The surface this binder covers on the Trm112p-like domain-containing protein from Cryptosporidium is assembled from separate stretches of the chain. A short helix and loop near the N-terminus, a helix further along, and a strand and loop toward the C-terminus all contribute hydrophobic side chains, with an arginine, a glutamine and a lysine among the polar partners on offer.

Target sequence: MRLLTHNILMCNRKCCKNGFPLEIKLRGDKEEATSQLDTYFSREQIQSMLEKLDWEVLVSTAAKFDIELPISYNLEDKNDDIFLKAVHNAIMNFQILEADLICPICNHKYTVSKGVPNMLDQENIINNVDIDMNI

Starting design, a 73-residue minibinder: PPPSIEEIIEAFILYLDEGDEEILEQIADGLSKRPPEELEVIYDQIIDEIFEKVPNTEIRRKIMQAFFQVRAQ

Predicted structure:
Amino acid sequence: MRLLTHNILMCNRKCCKNGFPLEIKLRGDKEEATSQLDTYFSREQIQSMLEKLDWEVLVSTAAKFDIELPISYNLEDKNDDIFLKAVHNAIMNFQILEADLICPICNHKYTVSKGVPNMLDQENIINNVDIDMNI
Amino acid sequence: PPPSIEEIIEAFILYLDEGDEEILEQIADGLSKRPPEELEVIYDQIIDEIFEKVPNTEIRRKIMQAFFQVRAQ
Repeated sequence: MRLLTHNILMCNRKCCKNGFPLEIKLRGDKEEATSQLDTYFSREQIQSMLEKLDWEVLVSTAAKFDIELPISYNLEDKNDDIFLKAVHNAIMNFQILEADLICPICNHKYTVSKGVPNMLDQENIINNVDIDMNI
Repeated sequence: PPPSIEEIIEAFILYLDEGDEEILEQIADGLSKRPPEELEVIYDQIIDEIFEKVPNTEIRRKIMQAFFQVRAQ
């Protein structure tokens, strides 16, 4: 799971009002639960994505994994390849492989396994079945 | 043939406009035709395209929620 993906993921439970951001708790050591890829850098792609990112969430989340990003950026930064490559590394190259994603509102836990987030809302399915069977 | 990434995003936008759950089923069926080993790359490409092509934040979030419904099937 990339931090780009994390930046838009919300809790999807019926009883939850769009819990965001999800808390990332690694399952195991950082060296085993994360990886660094080397993906193609597109300047124009990163520039386009910058305006759409929740920057505060990205910076605070990246800092937990020792990925340093500035608290804010300006117009000069948007055209600075050093800055744009740092953003690319944070959102595209860094991978969460094994973790739990925890809603800050309802504490519901989603899993990341082999880099794949499972955002299935099992509670909606279970609650509907339980209600029908109790009647 | 399996739908392109652009066709998938257009179908999600159509789902938001019409509210027809059959559109989500058609997207899921189209993706199920791809080999499982390709799906993870395709899912990342869908996420990238959503960020690149959808300017409105509320619409992006709604498409992403619909995408994770499809992915869970």

Nothing here is measured in a lab: the structures are computed, and each effect is judged by how a prediction model rates the interface.

The binder meets the target with its third and fourth helices. On helix 3, Asp44 and Asp48 form salt bridges with target Arg2, while Ile47, Phe51 and Glu52 lie against the target's helices. On helix 4, Arg60, Arg61 and Met64 cover target Lys52, Ile8 and Met10, and Phe68, Arg71 and Ala72 reach the target stretch from Val116 to Leu120. Each mutant is made from, and compared with, the best design so far, called the working design.

## Gln65→Asn

Shortening this helix 4 amide with Gln65→Asn leaves predicted binding about the same. Gln65 has no steady contact, and Asn65 only grazes target Met10 and Asn12. Binder Arg60 picks up packing against target Ile8, to no clear benefit, and the working design keeps its glutamine.

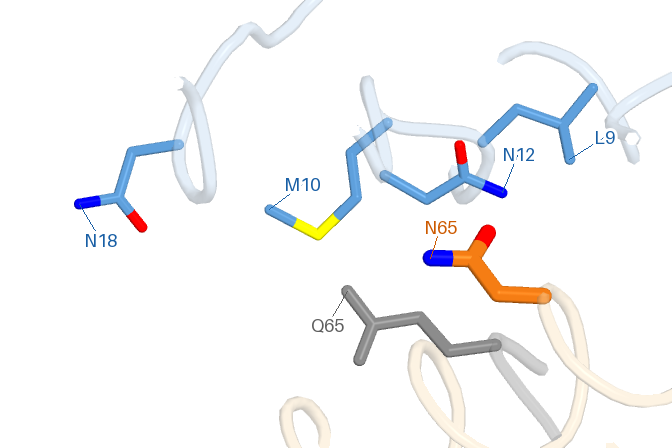
Gln65→Asn near target Leu9, Met10 and Asn12, with the old side chain in gray, the new one in orange and target residues in blue. Throughout, dashed lines are the polar contacts of just the one model drawn; the text goes by what most predictions agree on, which may be fewer bonds.

## Asp48→Ser and Phe68→Met

The mutant combining Asp48→Ser on helix 3 with Phe68→Met on helix 4 comes out level in the prediction. Ser48 trades the salt bridge with target Arg2 for a hydrogen bond and no longer rests against target Met49. Met68 touches target Leu9, Pro117 and Met119, as the phenylalanine does. The edits could each be neutral or could cancel out, and the pair is not kept.

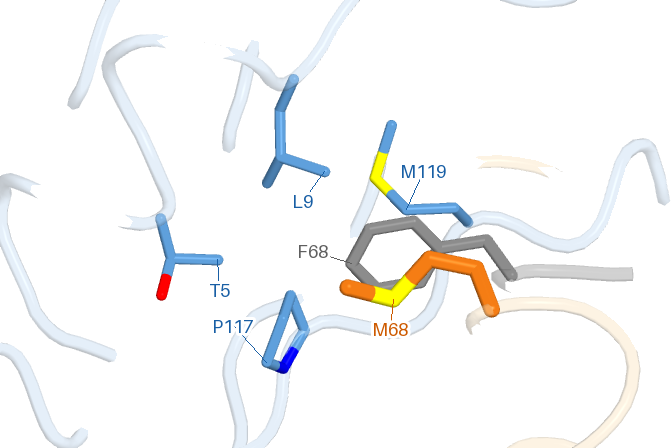
Phe68→Met among target Thr5, Leu9, Pro117 and Met119.

## Val54→Ile and Met64→Glu

With Val54→Ile in the loop after helix 3 and Met64→Glu on helix 4, predicted binding is far weaker. The model can no longer place the binder with confidence. In the working design, which stays as it is, Val54 just brushes target Lys52 and Met64 packs against target Ile8. Putting a carboxylate against that hydrophobic side chain is the likelier problem, though the edits are not tested apart.

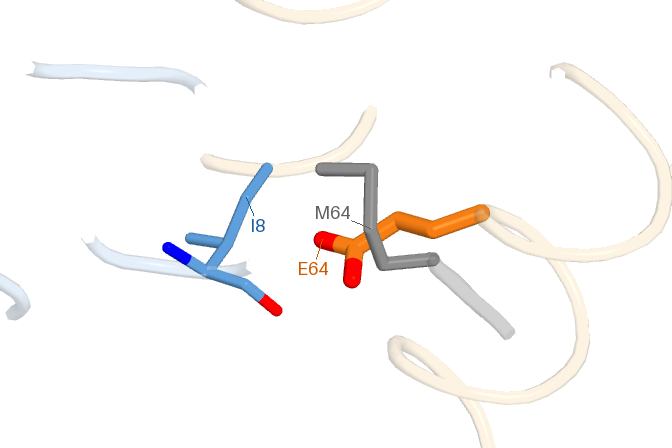
Met64→Glu beside target Ile8.

## Arg60→Tyr and Arg61→Phe

Arg60→Tyr and Arg61→Phe put aromatic rings on helix 4, and the modelled interaction gets much weaker. Arg60 normally hydrogen-bonds to the backbone of target Lys52, while Arg61 lies across target Ile8 and Met10. Rigid rings may be poor stand-ins for these long, flexible, charged chains, but the mutant has no reliable pose to inspect. Both arginines stay.

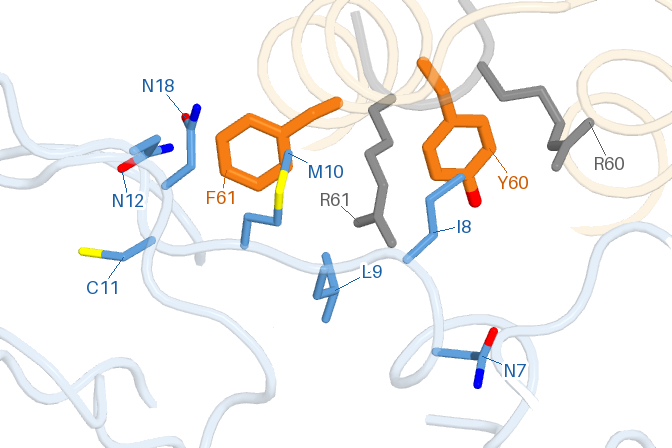
Arg60→Tyr and Arg61→Phe, laid onto the working design's pose near target Asn7, Ile8, Leu9 and Met10.

## Asp48→Trp

The single edit Asp48→Trp comes out behind in the prediction. The large ring finds packing against target Gln45, Met49 and Met92, but gives up the salt bridge to target Arg2. Its binder neighbours suffer too: Asp44 loses a backbone hydrogen bond with target Arg2, and Glu52 loses its hold on target Gln45. The added packing apparently cannot pay for the disrupted polar contacts, so Asp48 remains.

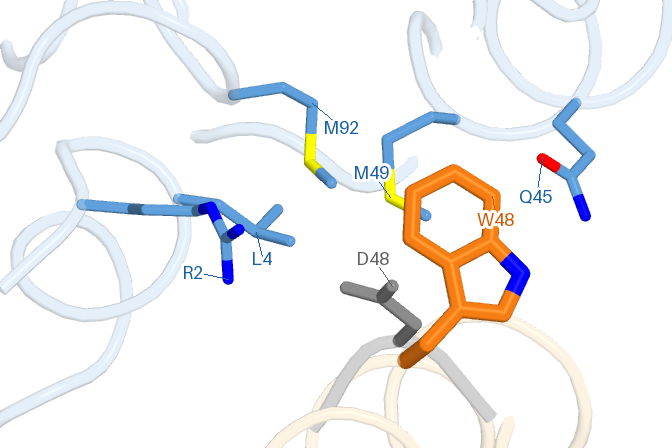
Asp48→Trp with target Arg2, Gln45, Met49 and Met92.

## Arg60→His and Phe68→Tyr

Predicted binding is much weaker when Arg60→His is paired with Phe68→Tyr, and no dependable pose emerges. Histidine may be too short to reproduce the arginine's hydrogen bond to the backbone of target Lys52. Tyrosine, meanwhile, brings a hydroxyl to the nonpolar patch of target Leu9, Pro117 and Met119. Either could be responsible, and both are dropped.

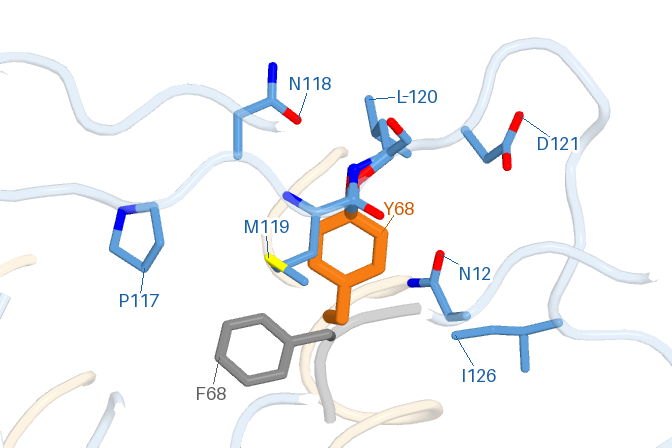
Phe68→Tyr near target Pro117, Asn118, Met119 and Leu120.

## Glu52→Leu

Removing a charge from helix 3 with Glu52→Leu makes little difference to the modelled interaction. Leucine cannot form the glutamate's hydrogen bond to target Gln45, but it still packs against target Gln45 and Met49 and keeps the backbone hydrogen bond with target Lys52. The side-chain bond therefore looks dispensable. Without a gain, the working design is unchanged.

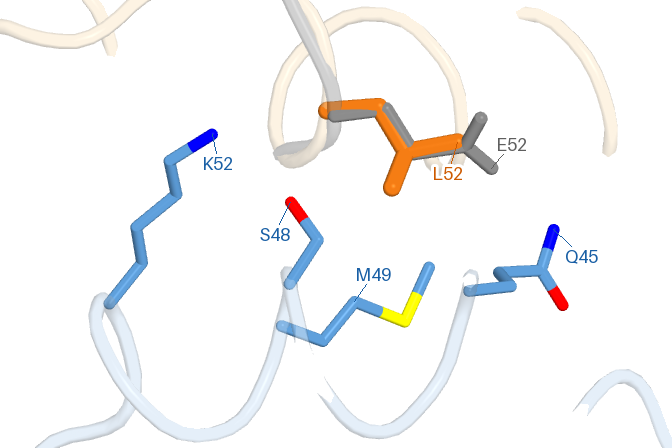
Glu52→Leu facing target Gln45, Ser48, Met49 and Lys52.

## Asp44→Glu and Glu52→Ala

Asp44→Glu and Glu52→Ala, both on helix 3, together hold predicted binding about steady. Glu44 is longer by one carbon yet preserves the contacts with target Arg2, salt bridge included. Ala52 lets go of target Gln45 and Met49 and only skims target Lys52. Unless Glu44 is compensating, the binder's Glu52 side chain seems to contribute little. Neither edit is adopted.

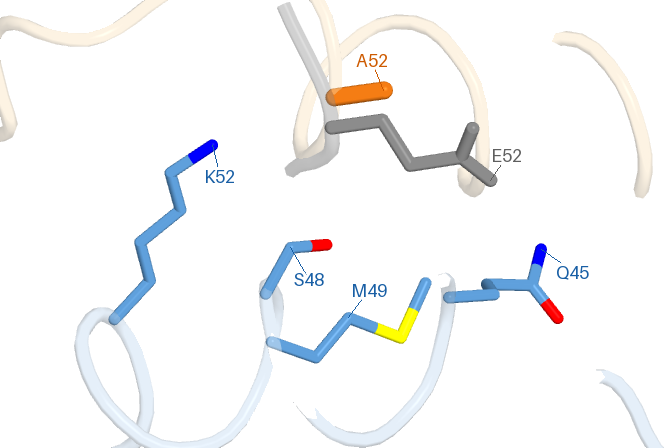
Glu52→Ala opposite target Gln45, Ser48, Met49 and Lys52.

## Glu40→Lys and Arg61→Glu

Two charge reversals, Glu40→Lys on helix 3 and Arg61→Glu on helix 4, put this mutant far behind in the prediction, with its position on the target uncertain. Glu40 hardly reaches target Val116, whereas Arg61 rests on target Ile8 and Met10. A shorter, acidic side chain plausibly suits that hydrophobic spot poorly, although Lys40 cannot be cleared. The mutant is set aside.

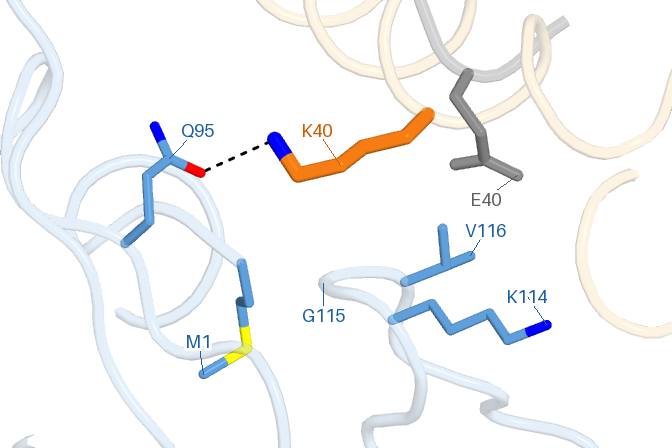
Glu40→Lys near target Lys114, Gly115 and Val116.

## Asp48→Tyr and Val54→Asn

The modelled interaction becomes far weaker with Asp48→Tyr and Val54→Asn, and the binder has no convincing placement. Like tryptophan, tyrosine puts a bulky ring where aspartate pairs with target Arg2. Asparagine might also alter the binder loop next to target Lys52. Their shares of the loss are unknown, and neither goes forward.

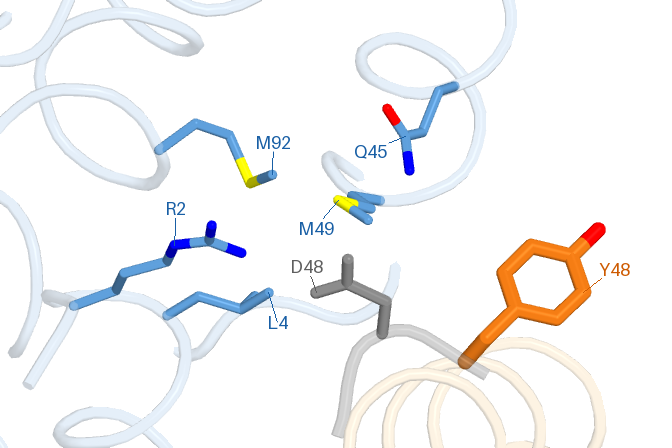
Asp48→Tyr with target Arg2, Leu4, Gln45 and Met49.

## Phe68→Met

Tried alone, Phe68→Met makes predicted binding stronger and enters the working design. Methionine meets the same target residues as phenylalanine (Leu9, Pro117 and Met119), and binder Glu52 loses its packing against target Gln45, so the contacts do not explain the gain. The result does suggest that Asp48→Ser, which removes a salt bridge, offsets this benefit in the earlier double mutant.

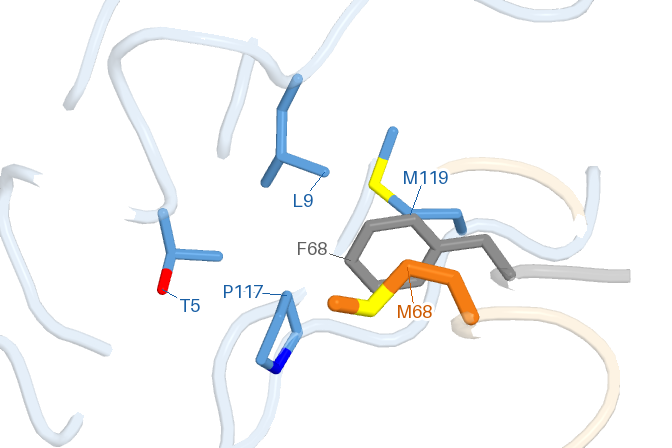
Phe68→Met on its own, against target Thr5, Leu9, Pro117 and Met119.

## Met68→Trp

Enlarging the new residue with Met68→Trp gives a rough tie in the prediction. Tryptophan again covers target Leu9, Pro117 and Met119, and binder Glu52 regains its packing against target Gln45. This patch seems to accommodate hydrophobic side chains of quite different sizes. Met68 stays.

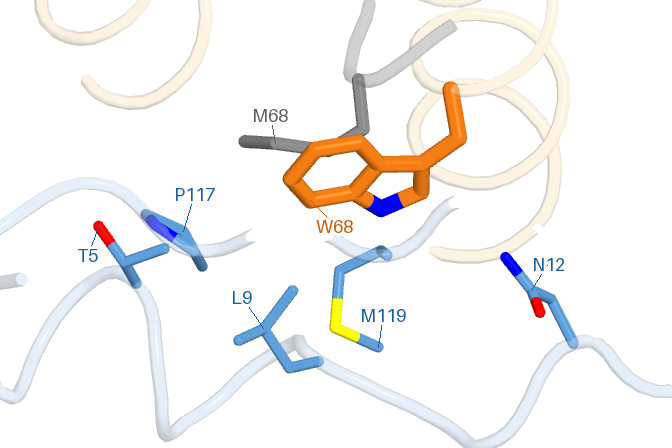
Met68→Trp beside target Leu9, Asn12, Pro117 and Met119.

## Arg60→Trp and Arg61→Tyr

A different aromatic pair, Arg60→Trp with Arg61→Tyr, leaves predicted binding far weaker. In the working design, Arg60 engages target Lys52 and Arg61 leans on target Met10, while the mutant cannot be docked with any confidence. This adds to the suspicion that at least one of these positions needs arginine's charge or flexibility, and both are retained.

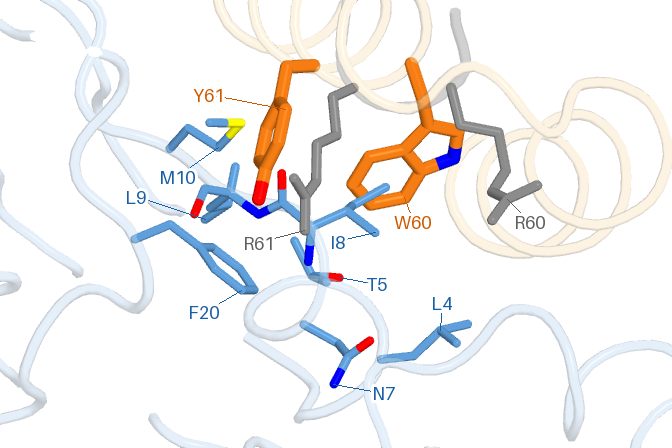
Arg60→Trp and Arg61→Tyr, laid onto the working design's pose near target Asn7, Ile8, Leu9 and Met10.

## Ile50→Val and Glu52→Asp

Ile50→Val and Glu52→Asp each trim a carbon from helix 3, and the mutant falls behind in the prediction. Binder position 50 makes only glancing contact with target Ile8 either way. Asp52 keeps the backbone hydrogen bond with target Lys52 but loses target Gln45 and Met49. Since the Ala52 mutant loses those too without penalty, the cost may lie in aspartate's poor fit to a helix, or in Val50's packing within the binder. Neither is kept.

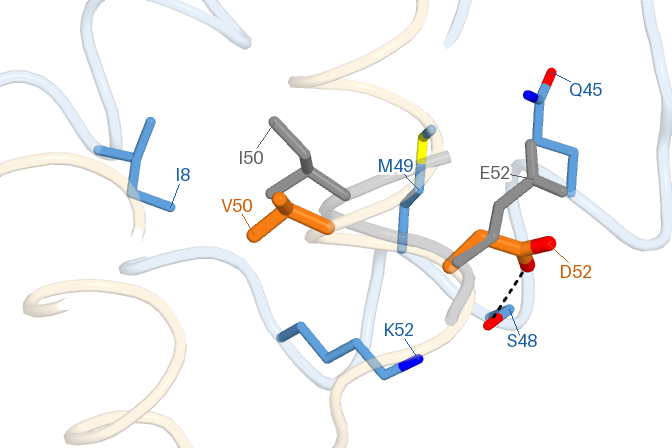
Ile50→Val and Glu52→Asp with target Ile8, Gln45, Met49 and Lys52.

## Ile47→Met and Arg60→Lys

With Ile47→Met on helix 3 and Arg60→Lys on helix 4, the modelled interaction is much weaker. Ile47 here touches target Leu4 and Thr5, and methionine keeps only Thr5. Lys60 settles against target Ile8 instead of bonding to the backbone of target Lys52, and binder Phe51 loses its own backbone hydrogen bond with that lysine. Positive charge alone may not be enough at position 60, though Met47 could share the blame. Both edits are discarded.

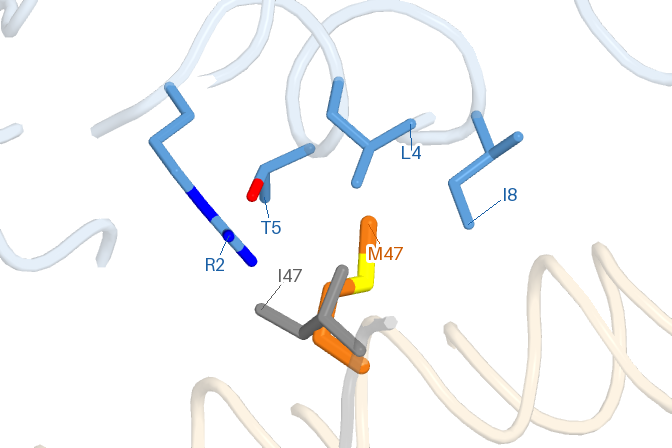
Ile47→Met beside target Arg2, Leu4, Thr5 and Ile8.

## Ile47→Leu and Arg61→His

The pairing of Ile47→Leu and Arg61→His comes out far behind in the prediction. Leu47 still packs against target Leu4 and Thr5, and His61 touches target Ile8 as well as the arginine's partner, Met10. Nothing in these contacts accounts for so large a drop. The working design stands.

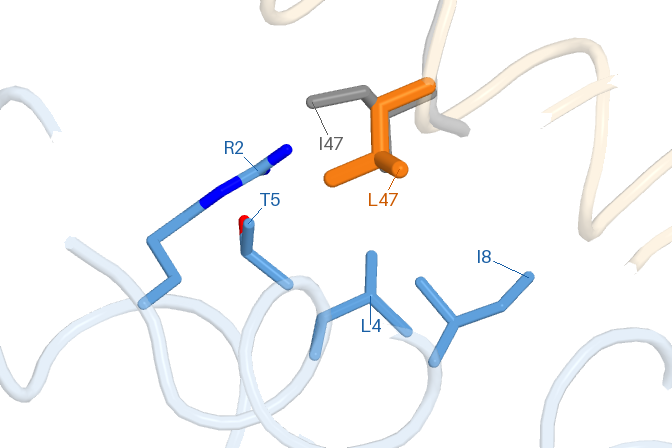
Ile47→Leu against target Arg2, Leu4, Thr5 and Ile8.

## Glu52→Asp and Arg61→His

Predicted binding is weaker for Glu52→Asp combined with Arg61→His, so neither is carried forward. Asp52 again loses target Gln45 and Met49. His61 adds packing and a hydrogen bond to the backbone at target Ile8, and binder Phe51 gains target Leu53, but the balance is still unfavorable. The drop is smaller than with Leu47 as the histidine's partner, hinting that Leu47 carries a cost of its own.

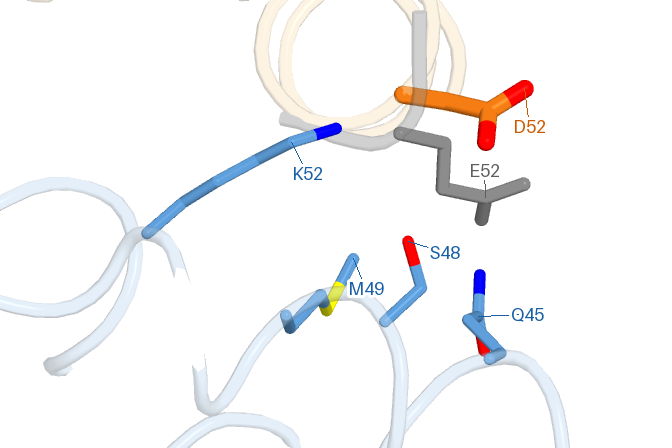
Glu52→Asp facing target Gln45, Ser48, Met49 and Lys52.

## Ile47→Val and Phe51→Met

Ile47→Val and Phe51→Met sit a turn apart on helix 3, and with them the modelled interaction gets stronger. The smaller Val47 keeps target Leu4 and releases Thr5. Met51 preserves the ring's contacts with target Leu4, Ile8 and Met49 and extends its packing to target Lys52 and Leu53. Binder Glu52 also rests against target Gln45 again. The two new side chains may fit this hydrophobic surface better together, though neither can be credited alone. Both join the working design.

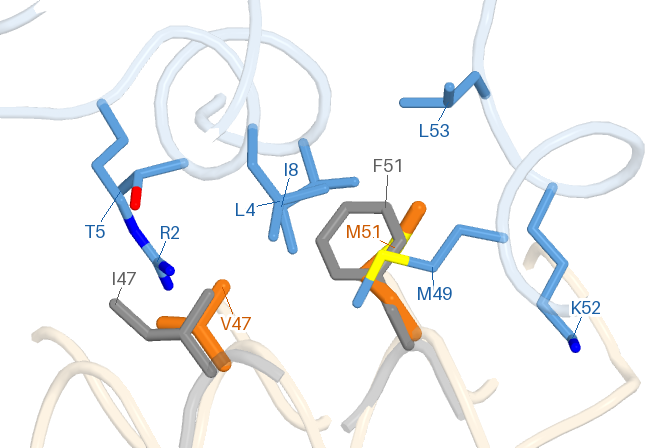
Ile47→Val and Phe51→Met among target Leu4, Thr5, Ile8, Met49, Lys52 and Leu53.

## Met51→Tyr and Glu52→Leu

The mutant carrying Met51→Tyr and Glu52→Leu comes out ahead in the prediction, and both edits are kept. Tyr51 retains all of the methionine's partners and adds a hydrogen bond to the backbone of target Leu4. Leu52 gives up the hydrogen bond to target Gln45 while still packing against it and Met49. The gain comes even though binder Arg60 now sits close to the like charge of target Lys52. Because Glu52→Leu alone is neutral in the starting design, tyrosine's mix of packing and hydrogen bonding is the likelier cause, but it is not tested separately.

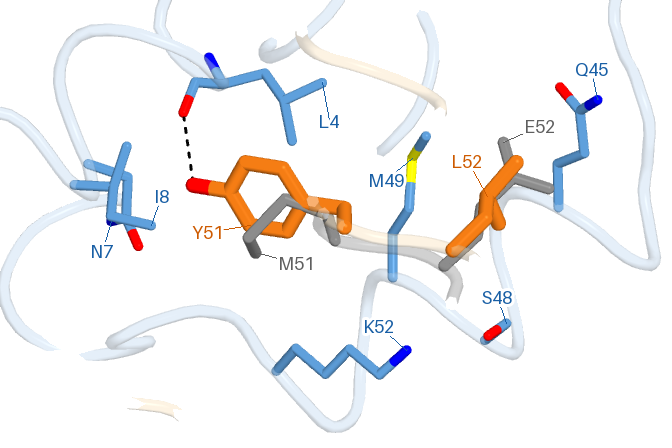
Met51→Tyr and Glu52→Leu with target Leu4, Ile8, Gln45, Met49 and Lys52.

## What this target wants

The best design carries Ile47→Val, Phe51→Tyr, Glu52→Leu and Phe68→Met. Its interface is modelled with confidence, and its predicted binding is far stronger than that of the starting design.

Final sequence: PPPSIEEIIEAFILYLDEGDEEILEQIADGLSKRPPEELEVIYDQIVDEIYLKVPNTEIRRKIMQAFMQVRAQ

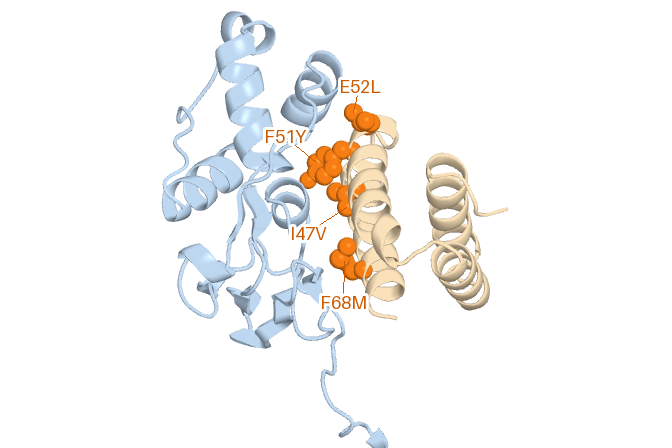
The final complex, with the target in pale blue, the binder in pale orange and the side chains that differ from the start as orange spheres.

The predictions favor a hydrophobic center over target Leu4, Ile8, Met49 and Leu53. The best combination tried has tyrosine at binder position 51, where it can also bond to the target backbone, flanked by a compact valine at 47 and leucine at 52. Along helix 4, they favor Met64 against target Ile8 and Leu9, and methionine at 68 against target Leu9 and Met119, where tryptophan does about as well.

Around that center, the predictions favor acidic side chains at binder positions 44 and 48 to pair with target Arg2, and arginines at 60 and 61. Every mutant replacing either arginine falls behind, though none changes one alone. They also argue against a bulky ring at 48 and, on the less certain evidence of paired edits, against leucine or methionine at 47, aspartate at 52 and a negative charge at 64.